The target was a bacterial protein containing a uroporphyrinogen decarboxylase (URO-D) domain, with this sequence: MTKLTPIERVKRFFNREPVDKMPFFTGMGMVLFPAISKLGYKFPTIHRNAERLAYSGVESARMFNLDSVVIPYDMCWESEALGNKISLYEDSADILYPTIPTKKWQELSQVDITQHDIDHIMDKYPMNLIPKAIKIAKKEAPELALGAWQLGPFTQCGQTIELDKVLKAVFKERKRVEDILDKFSDMIINIGKALIDAGADFITLREPGVAADLLSPKTFKDLIQPRLTRILKAWRSPKVLHICGSTDPIAEMMWEVVKDSGAQAISFDIKNNLLESRKKLGNDAIILGNYDVFKLPCAEETTVEQAIEGIKKNVDSSVDAVWPGCDLWPAIKSENFKAMEKTAREYKTGPTPAVGRL

The starting design was an 88-residue minibinder: VKNIPPDKLIERADDIIEVAEEELPDEDALQWLIKSSAELIKKAAEAVKKGEMSREELNALVEKRAKLIDFIAPESAVAQRFVYAMRN

The two are predicted to dock like this:
């Protein structure tokens, strides 16, 4: 077998073509503190600087033999572009992501997403930094797959309006929620297209706000599923659906989204039964997930041997590739994470369900 | 949130799941929210018993879910029964 480059491996993987080894990558923001330390950056300074976004991702991938660079890392971008004030913490030496201390809209009736916003959000700060960072990363490391991602419309509502108010409106003001979600969906479609055009090799739609511990399966079917399908259908392949949190009750509907939109794969969080999902979804489903993002790579008590065993169990859960269950915590222990990568690529479990190996 | 013993929270969670199934329609969004919140509290209470979760984390979960359900459906008798049972 000719050795594949990381980008070739990821592309063949999503195209259901045989690969030389399991890809080790993610579709969620990936930045690792040992790489940030090597670059001499303070962690909070990387989030609104295009060069630092790009170099942080590339160094993280190089240091730990990842197949992808995934940009950006925080979840405040779109809400900031819509006028929310955010806290960056750039004077701190701690691992601090941007936060939204006070949301712009206190009630759903105040939400004002104009057609101008939808058409031009990529032209203005901060959104205009992401395509620049993608281009820098592509130039710096053309051998790596560049992943982009977008939060789904329900989660973006929760970034701009208090989540409990959004959840109450699902019961009391359903039509207003639908109208707002449609405007966010239009905006998300345009953002994803711009990231793909800037050079993203794959894109992940992420919708953590719709986990089944908050929304019923019927609400997911009626309110969420059509909008996720519309968004993913508008984007070029390869494309992935990921929902953090508890999703076992909606796994089949998530797979319907993937099939109906022409997406390639589905990704699950740690809280889910992947063997049962494989049974329900069949061998044609490309299933990604779902290792514990803190316990295996970061927790002080976790030995290298325990991290290896955790990845073996993840592979044995019938995934086509291991992905973190959600965003990886950056303060990984290098020895653990390197062993996790090696184990994921080398541990044999028999034929993969959807993607063969040569 | 009072210092309710984990075993008592588990018992109350089971009771409120039964009440929600009896009093609210199948596939109702409020029924689902109450039942899923009770299941989360039950799992957290079991984790506290095993030393796998702190009591403070359990109390935070209980308060978060009680506040949400009270806010969404203050007029619902089942919702208010959940709020009272988990806090008191």
């Amino acid at each position: 077998m000719t050795k594949l480059t990381p980008i070739e491996r990821v592309k063949r993987f999503f195209n259901r073509e045989p690969v030389d080894k399991m890809p080790f990558f993610t579709g969620m923001g990936m930045v690792l503190f040992p790489a940030i330390s090597k670059l001499g950056y303070k962690f909070p300074t990387i989030h609104r600087n295009a060069e630092r976004l790009a170099y942080s991702g590339v160094e993280s991938a190089r240091m730990f033999n990842l197949d992808s660079v995934v940009i950006p890392y925080d979840m405040c971008w779109e809400s900031e572009a819509l006028g929310n004030k955010i806290s960056l913490y750039e004077d701190s030496a701690d691992i601090l992501y941007p936060t939204i201390p006070t949301k712009k809209w206190q009630e759903l009736s105040q939400v004002d997403i104009t057609q101008h916003d939808i058409d031009h959000i990529m032209d203005k700060y901060p959104m205009n930094l992401i395509p620049k960072a993608i281009k820098i990363a592509k130039k710096e490391a053309p051998e790596l797959a560049l992943g982009a991602w977008q939060l789904g419309p329900f989660t973006q509502c929760g970034q701009t309006i208090e989540l409990d108010k959004v959840l109450k409106a699902v019961f009391k003001e359903r039509k207003r929620v639908e109208d707002i979600l449609d405007k966010f969906s239009d905006m998300i479609i345009n953002i994803g297209k711009a990231l793909i055009d800037a050079g993203a090799d794959f894109i992940t739609l992420r919708e953590p706000g719709v986990a089944a511990d908050l929304l019923s399966p019927k609400t997911f079917k009626d309110l969420i599923q059509p909008r996720l399908t519309r968004i993913l259908k508008a984007w070029r392949s390869p494309k992935v659906l990921h929902i953090c949190g508890s999703t076992d009750p909606i796994a089949e509907m998530m797979w319907e989204v993937v099939k109906d939109s022409g997406a390639q794969a589905i990704s699950f969080d740690i809280k889910n039964n992947l063997l049962e999902s494989r049974k329900k979804l069949g061998n044609d489903a490309i299933i990604l997930g779902n290792y514990d993002v803190f316990k295996l790579p970061c927790a002080e008590e976790t030995t290298v041997e325990q991290a290896i065993e955790g990845i073996k169990k993840n592979v044995d859960s019938s995934v086509d590739a291991v992905w973190p269950g959600c965003d990886l915590w950056p303060a990984i222990k290098s020895e653990n994470f390197k062993a996790m990568e090696k184990t994921a690529r080398e541990y044999k479990t028999g034929p993969t369900p959807a993607v063969g190996r040569l | 949130v009072k210092n309710i013993p984990p075993d008592k929270l588990i018992e109350r969670a089971d009771d409120i799941i039964e009440v929600a199934e009896e009093e609210l329609p199948d596939e109702d969004a409020l029924q689902w929210l109450i039942k899923s919140s009770a299941e989360l509290i039950k799992k957290a209470a079991e984790a506290v018993k095993k030393g796998e979760m702190s009591r403070e984390e359990l109390n935070a979960l209980v308060e978060k879910r009680a506040k949400l359900i009270d806010f969404i459906a203050p007029e619902s008798a089942v919702a208010q029964r959940f709020v009272y049972a988990m806090r008191n």

The site on the target comprised a helical patch (D164, K165, L167, K168, F171 and K172), a loop from A212 to S216, the helical residues P217 to T219 just after it, and the nearby loop residues S246 and P249. None of the binders was made or assayed, so every structure and outcome described here is a prediction.

In helix 2 of the starting binder, A29 lay against target F171, while W32, S36 and L40 lined the target's loop. In helix 3, R65 formed a salt bridge with target D213, and L68, F71 and I72 covered the helical patch. Binder E75, in the following loop, paired with target K172.

Round 1 introduced S36→P in helix 2, and the variant was a far poorer predicted binder than the starting design. The serine had rested against target D213 and hydrogen-bonded to its backbone. With proline, the binder could not be placed reliably on the target. Proline has neither a hydroxyl nor a backbone NH, so it probably removed that bond and disturbed the helix as well.

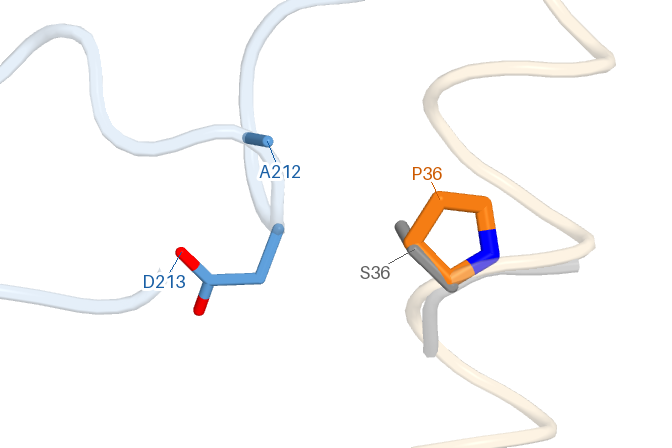
Binder S36→P is overlaid on the earlier pose beside target A212 and D213, with the old side chain in gray, the new one in orange and target residues in blue. Dashes in these pictures mark polar contacts in a single prediction; the discussion ignores those that don't recur across predictions.

In round 2, I72→Y in helix 3 came out far behind in the prediction. The isoleucine had nestled among target L167, K168 and F171, a surface that is largely nonpolar if the lysine's carbon chain is included. The tyrosine variant had no dependable binding orientation, which suggests that a long, rigid ring with a polar tip fitted this space poorly.

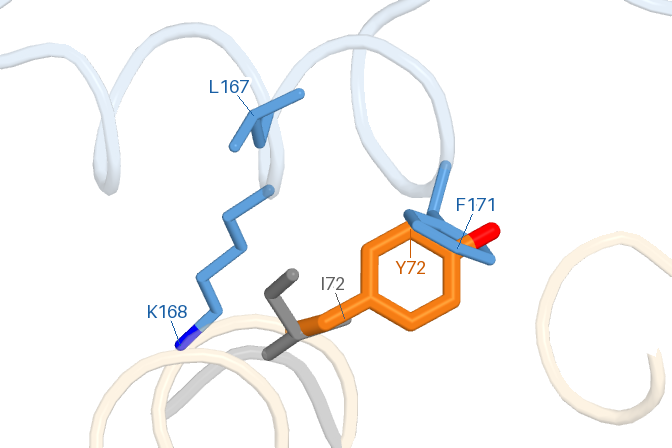
Binder I72→Y is overlaid on the earlier pose with target L167, K168 and F171.

The mutation in round 3 was E27→Y, in the loop before helix 2, and it gave a much poorer predicted binder. The glutamate had only grazed target K218, yet its replacement left the arrangement of the complex uncertain. Losing a negative charge near the lysine may have mattered, but so light a contact does not account for the size of the effect.

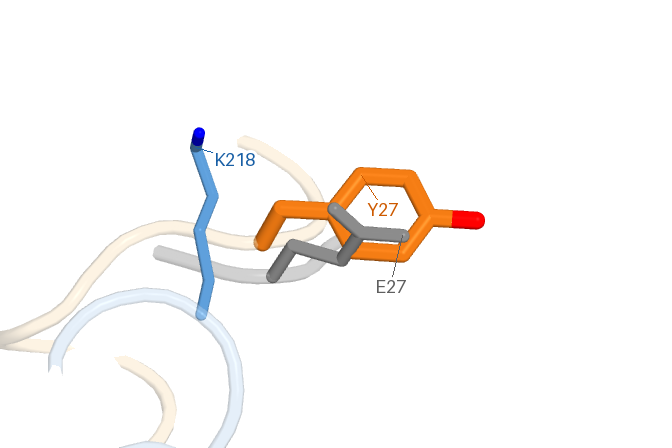
Binder E27→Y is shown with target K218.

Round 4, still working from the starting design, made A29→Q in helix 2, which came out ahead in the prediction. The alanine had touched only target F171. Glutamine kept that contact, reached target L215, and formed hydrogen bonds to the backbone of L214 and S216 and to the side chains of S216 and T219. Nearby, binder L30 now met target F171, and binder L33 met target L214. An amide can both donate and accept hydrogen bonds, which probably suited this cluster of backbone groups and hydroxyls. Q29 was carried forward.

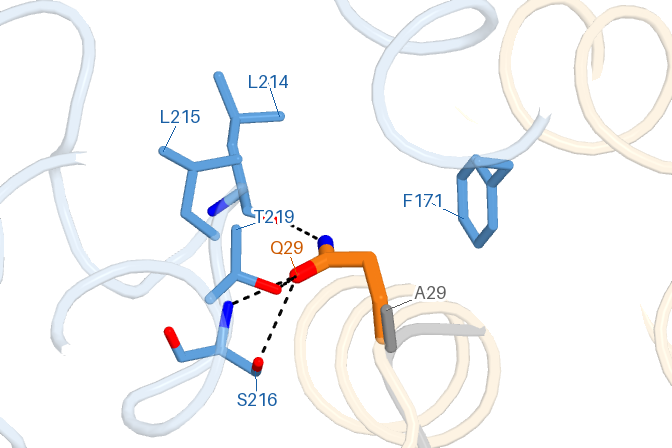
Binder A29→Q is shown among target F171, L214, L215, S216 and T219.

With I72→H in round 5, the prediction fell far behind the best design so far. In place of the isoleucine's contacts with target L167, K168 and F171, there was no well-defined complex. Histidine is smaller than tyrosine, so bulk alone seems an unlikely explanation for both results. Each is a flat ring with polar atoms, and this patch may prefer a branched aliphatic side chain.

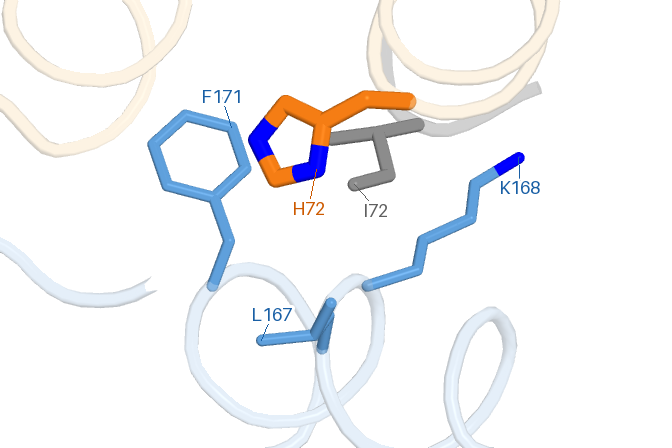
Binder I72→H is shown beside target L167, K168 and F171.

Round 6 tested S36→Y in helix 2 and produced a far better predicted binder. Tyrosine gave up the serine's hydrogen bond to the backbone of target D213, but it lay across both A212 and D213 and hydrogen-bonded to target S246. The ring probably helped by covering more of the loop while holding a hydroxyl out to a partner beyond the serine's reach. The gain came even though binder Q29 lost contact with target F171, and binder L40 with target D213. Y36 joined Q29 in the best design so far.

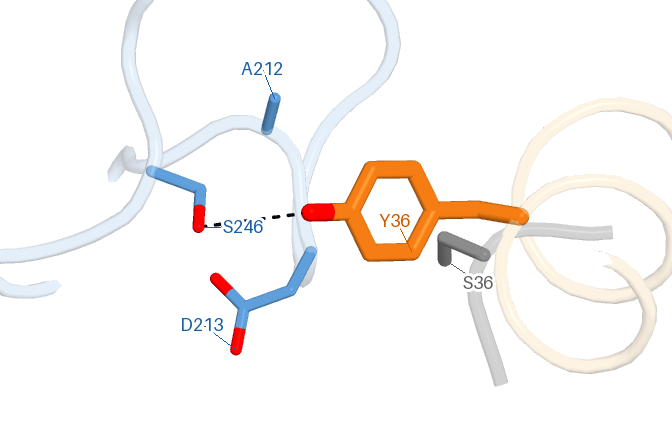
Binder S36→Y is shown with target A212, D213 and S246.

In round 7, V83→T in helix 4 left the design far behind in the prediction. Neither residue made a lasting contact with the target, so the interface offers no explanation. Threonine resembles valine in shape but has a hydroxyl in place of a methyl group, which might have unsettled the binder's own packing.

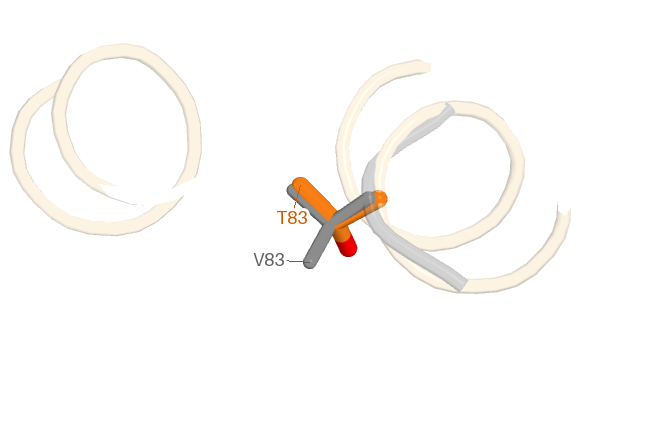
Binder V83→T is shown with no target residue close enough to draw.

Round 8 made K50→N in helix 2, and the prediction was about level with the best design so far. Neither lysine nor asparagine engaged the target consistently, which fits the indifference to a change in length and charge. The mutation was not kept.

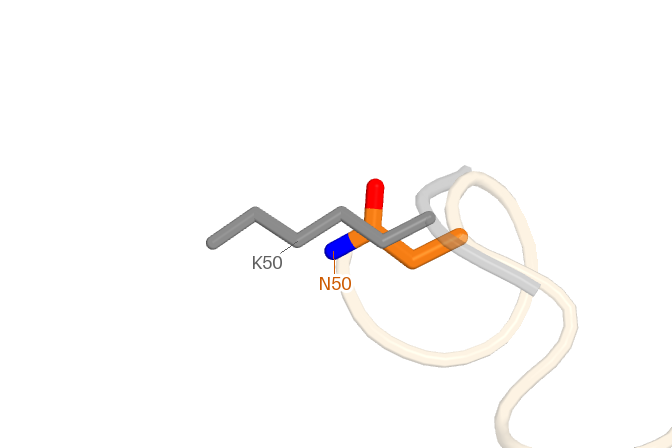
Binder K50→N is shown with no target residue in drawing range.

E27→R, the loop mutation of round 9, made a far poorer predicted binder. In the best design so far, the glutamate lay against target K218, whereas arginine found no regular partner. Binder D28 picked up contacts with target S216 and K218, but binder R65 lost its salt bridge to target D213. Repulsion between arginine and K218 is plausible, and together with the tyrosine result it suggests that an acidic residue was useful at position 27.

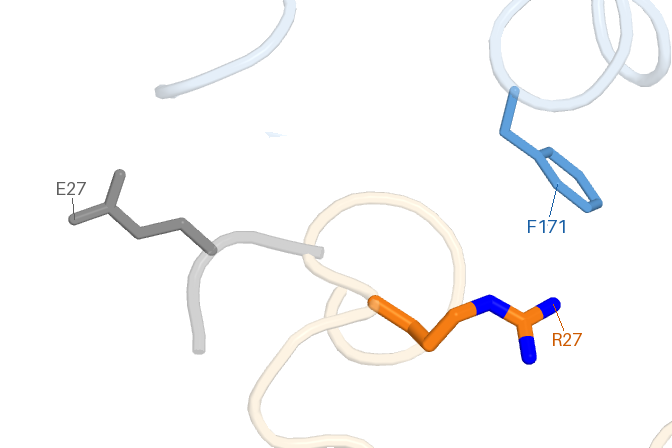
Binder E27→R is shown with target F171, with the earlier binder overlaid on the new pose.

Round 10 introduced F71→A in helix 3, and the variant came out behind in the prediction. Phenylalanine had spanned target D164, K165 and K168, and its backbone had hydrogen-bonded to K168. Alanine touched only D164. Elsewhere, binder R65 settled against target D213 and binder I72 against target D164, while binder L30 parted from target F171. The new contacts apparently did not make up for the surface that the ring had covered.

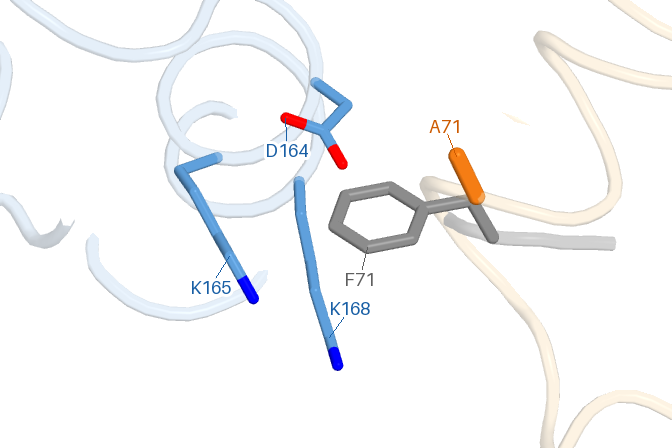
Binder F71→A is shown beside target D164, K165 and K168.

In round 11, Y36→K gave a much poorer predicted binder. Lysine still touched target D213, but the tyrosine's contact with A212 and its hydrogen bond to S246 were gone, as was the salt bridge from binder R65 to D213. A positive charge beside an aspartate can look attractive, but here a flexible chain seems to have been no substitute for the ring, and it may have competed with R65.

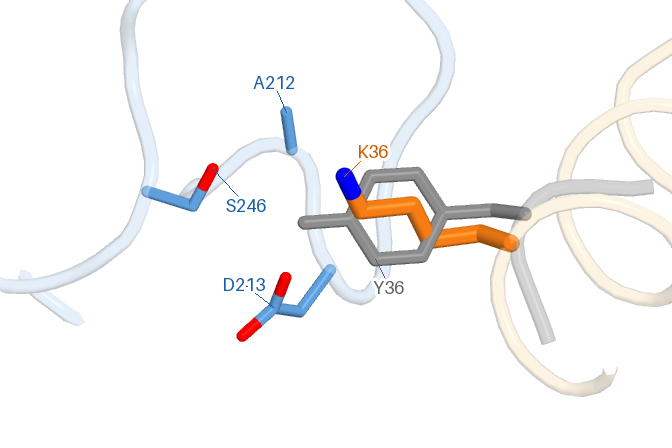
Binder Y36→K is shown with target A212, D213 and S246.

Round 12 made W32→G in helix 2, which came out far behind in the prediction. Tryptophan had hydrogen-bonded to the backbone of target A212 and pressed against S216, P217 and P249. Without it, no trustworthy placement of the binder emerged. An indole offers a broad nonpolar face together with an NH donor. Glycine offers neither in place of that side chain, and its flexibility may also have weakened the helix.

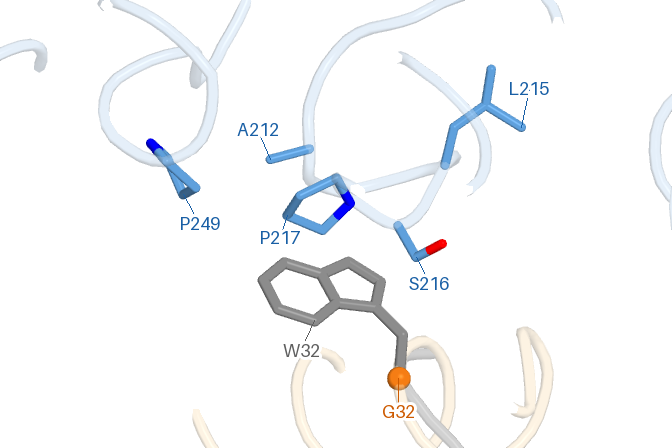
Binder W32→G is overlaid on the earlier pose with target A212, L215, S216, P217 and P249.

The mutation in round 13, P25→K in the loop before helix 2, yielded a better predicted binder. Neither proline nor lysine held a contact with the target, but their neighbours changed partners. Binder D28 hydrogen-bonded to target S216 and took over the contact with target K218 from binder E27, while binder Q29 regained target F171. The benefit was therefore probably indirect: removing proline's constraint on the backbone may have let the start of helix 2 sit more favorably. K25 was kept alongside Q29 and Y36.

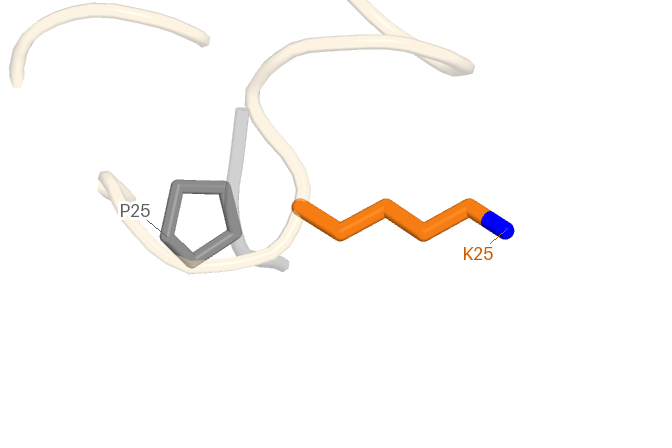
Binder P25→K is shown with no target residue near enough to include.

Round 14 tested Y36→N, and the prediction dropped far behind the best design so far. Asparagine retained only the contact with target D213, losing A212 and the bond to S246. Binder W32 gained packing against target A212 and L215, without rescuing the design. Serine, lysine and asparagine could all touch D213, so tyrosine's advantage probably lay in also covering A212 and reaching S246.

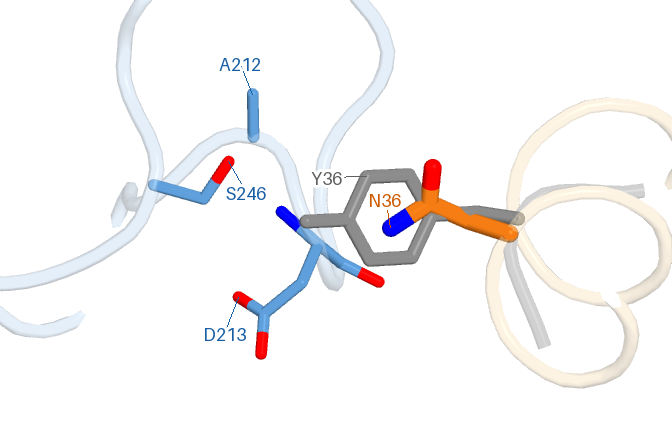
Binder Y36→N is shown beside target A212, D213 and S246.

In round 15, D28→E in helix 2 resulted in a far poorer predicted binder. Like aspartate, glutamate hydrogen-bonded to target S216 and lay against K218. Farther along the helix, however, binder W32 lost a hydrogen bond to the backbone of target L215. The extra methylene may have nudged the helix out of position, although the contacts explain only part of so large a setback.

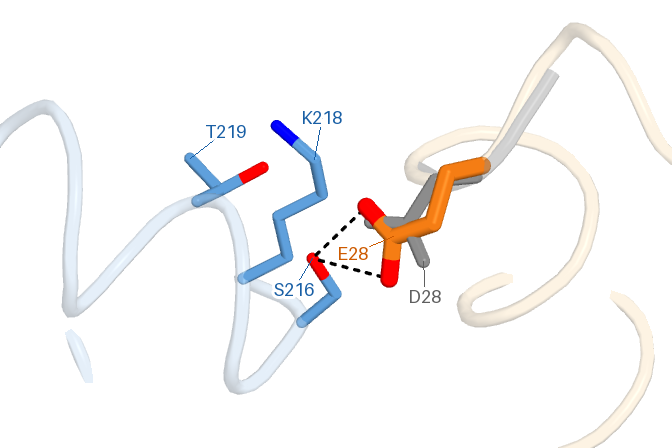
Binder D28→E is shown with target S216, K218 and T219.

The best design overall was the one from round 13, which combined P25→K, A29→Q and S36→Y. It was a far better predicted binder than the starting design, and its interface was modelled with confidence.

Its sequence was: VKNIPPDKLIERADDIIEVAEEELKDEDQLQWLIKYSAELIKKAAEAVKKGEMSREELNALVEKRAKLIDFIAPESAVAQRFVYAMRN

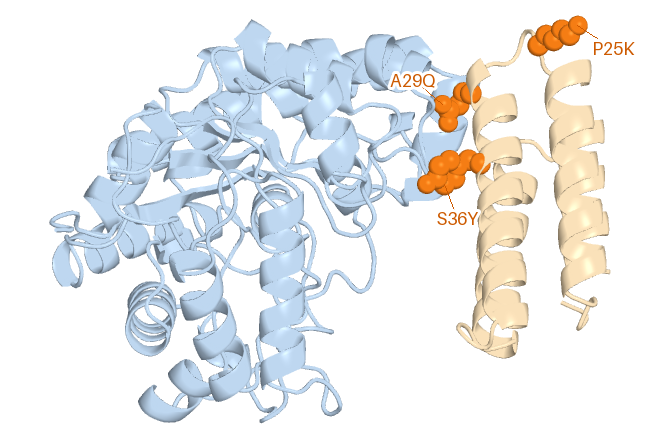
The whole final complex is shown with the target in pale blue, the binder in pale orange and the side chains from P25→K, A29→Q and S36→Y as orange spheres.

Taken together, the predictions favor a binder that meets the target's A212 to T219 segment with aromatic rings and well-placed hydrogen bonds. On binder helix 2, this means a glutamine at position 29 for the target's backbone and hydroxyl groups, a tryptophan at 32 against S216, P217 and P249, and a tyrosine at 36 that reaches S246. At the start of that helix, they favor glutamate at 27, the shorter aspartate at 28, and lysine over proline at 25. Against the target's helical patch, they favor nonpolar side chains: a broad ring at binder position 71 and a branched aliphatic residue at 72. Binder L30, L33 and L68 and the salt bridges from R65 and E75 completed the modelled interface, although these positions were never varied.

The predictions argue against proline or a small or flexible polar residue at binder position 36, polar rings at 72, stripping the side chain from 32 or 71, tyrosine or arginine at 27, and a longer acid at 28. They also favor valine over threonine at 83, even though that position made no lasting contact with the target.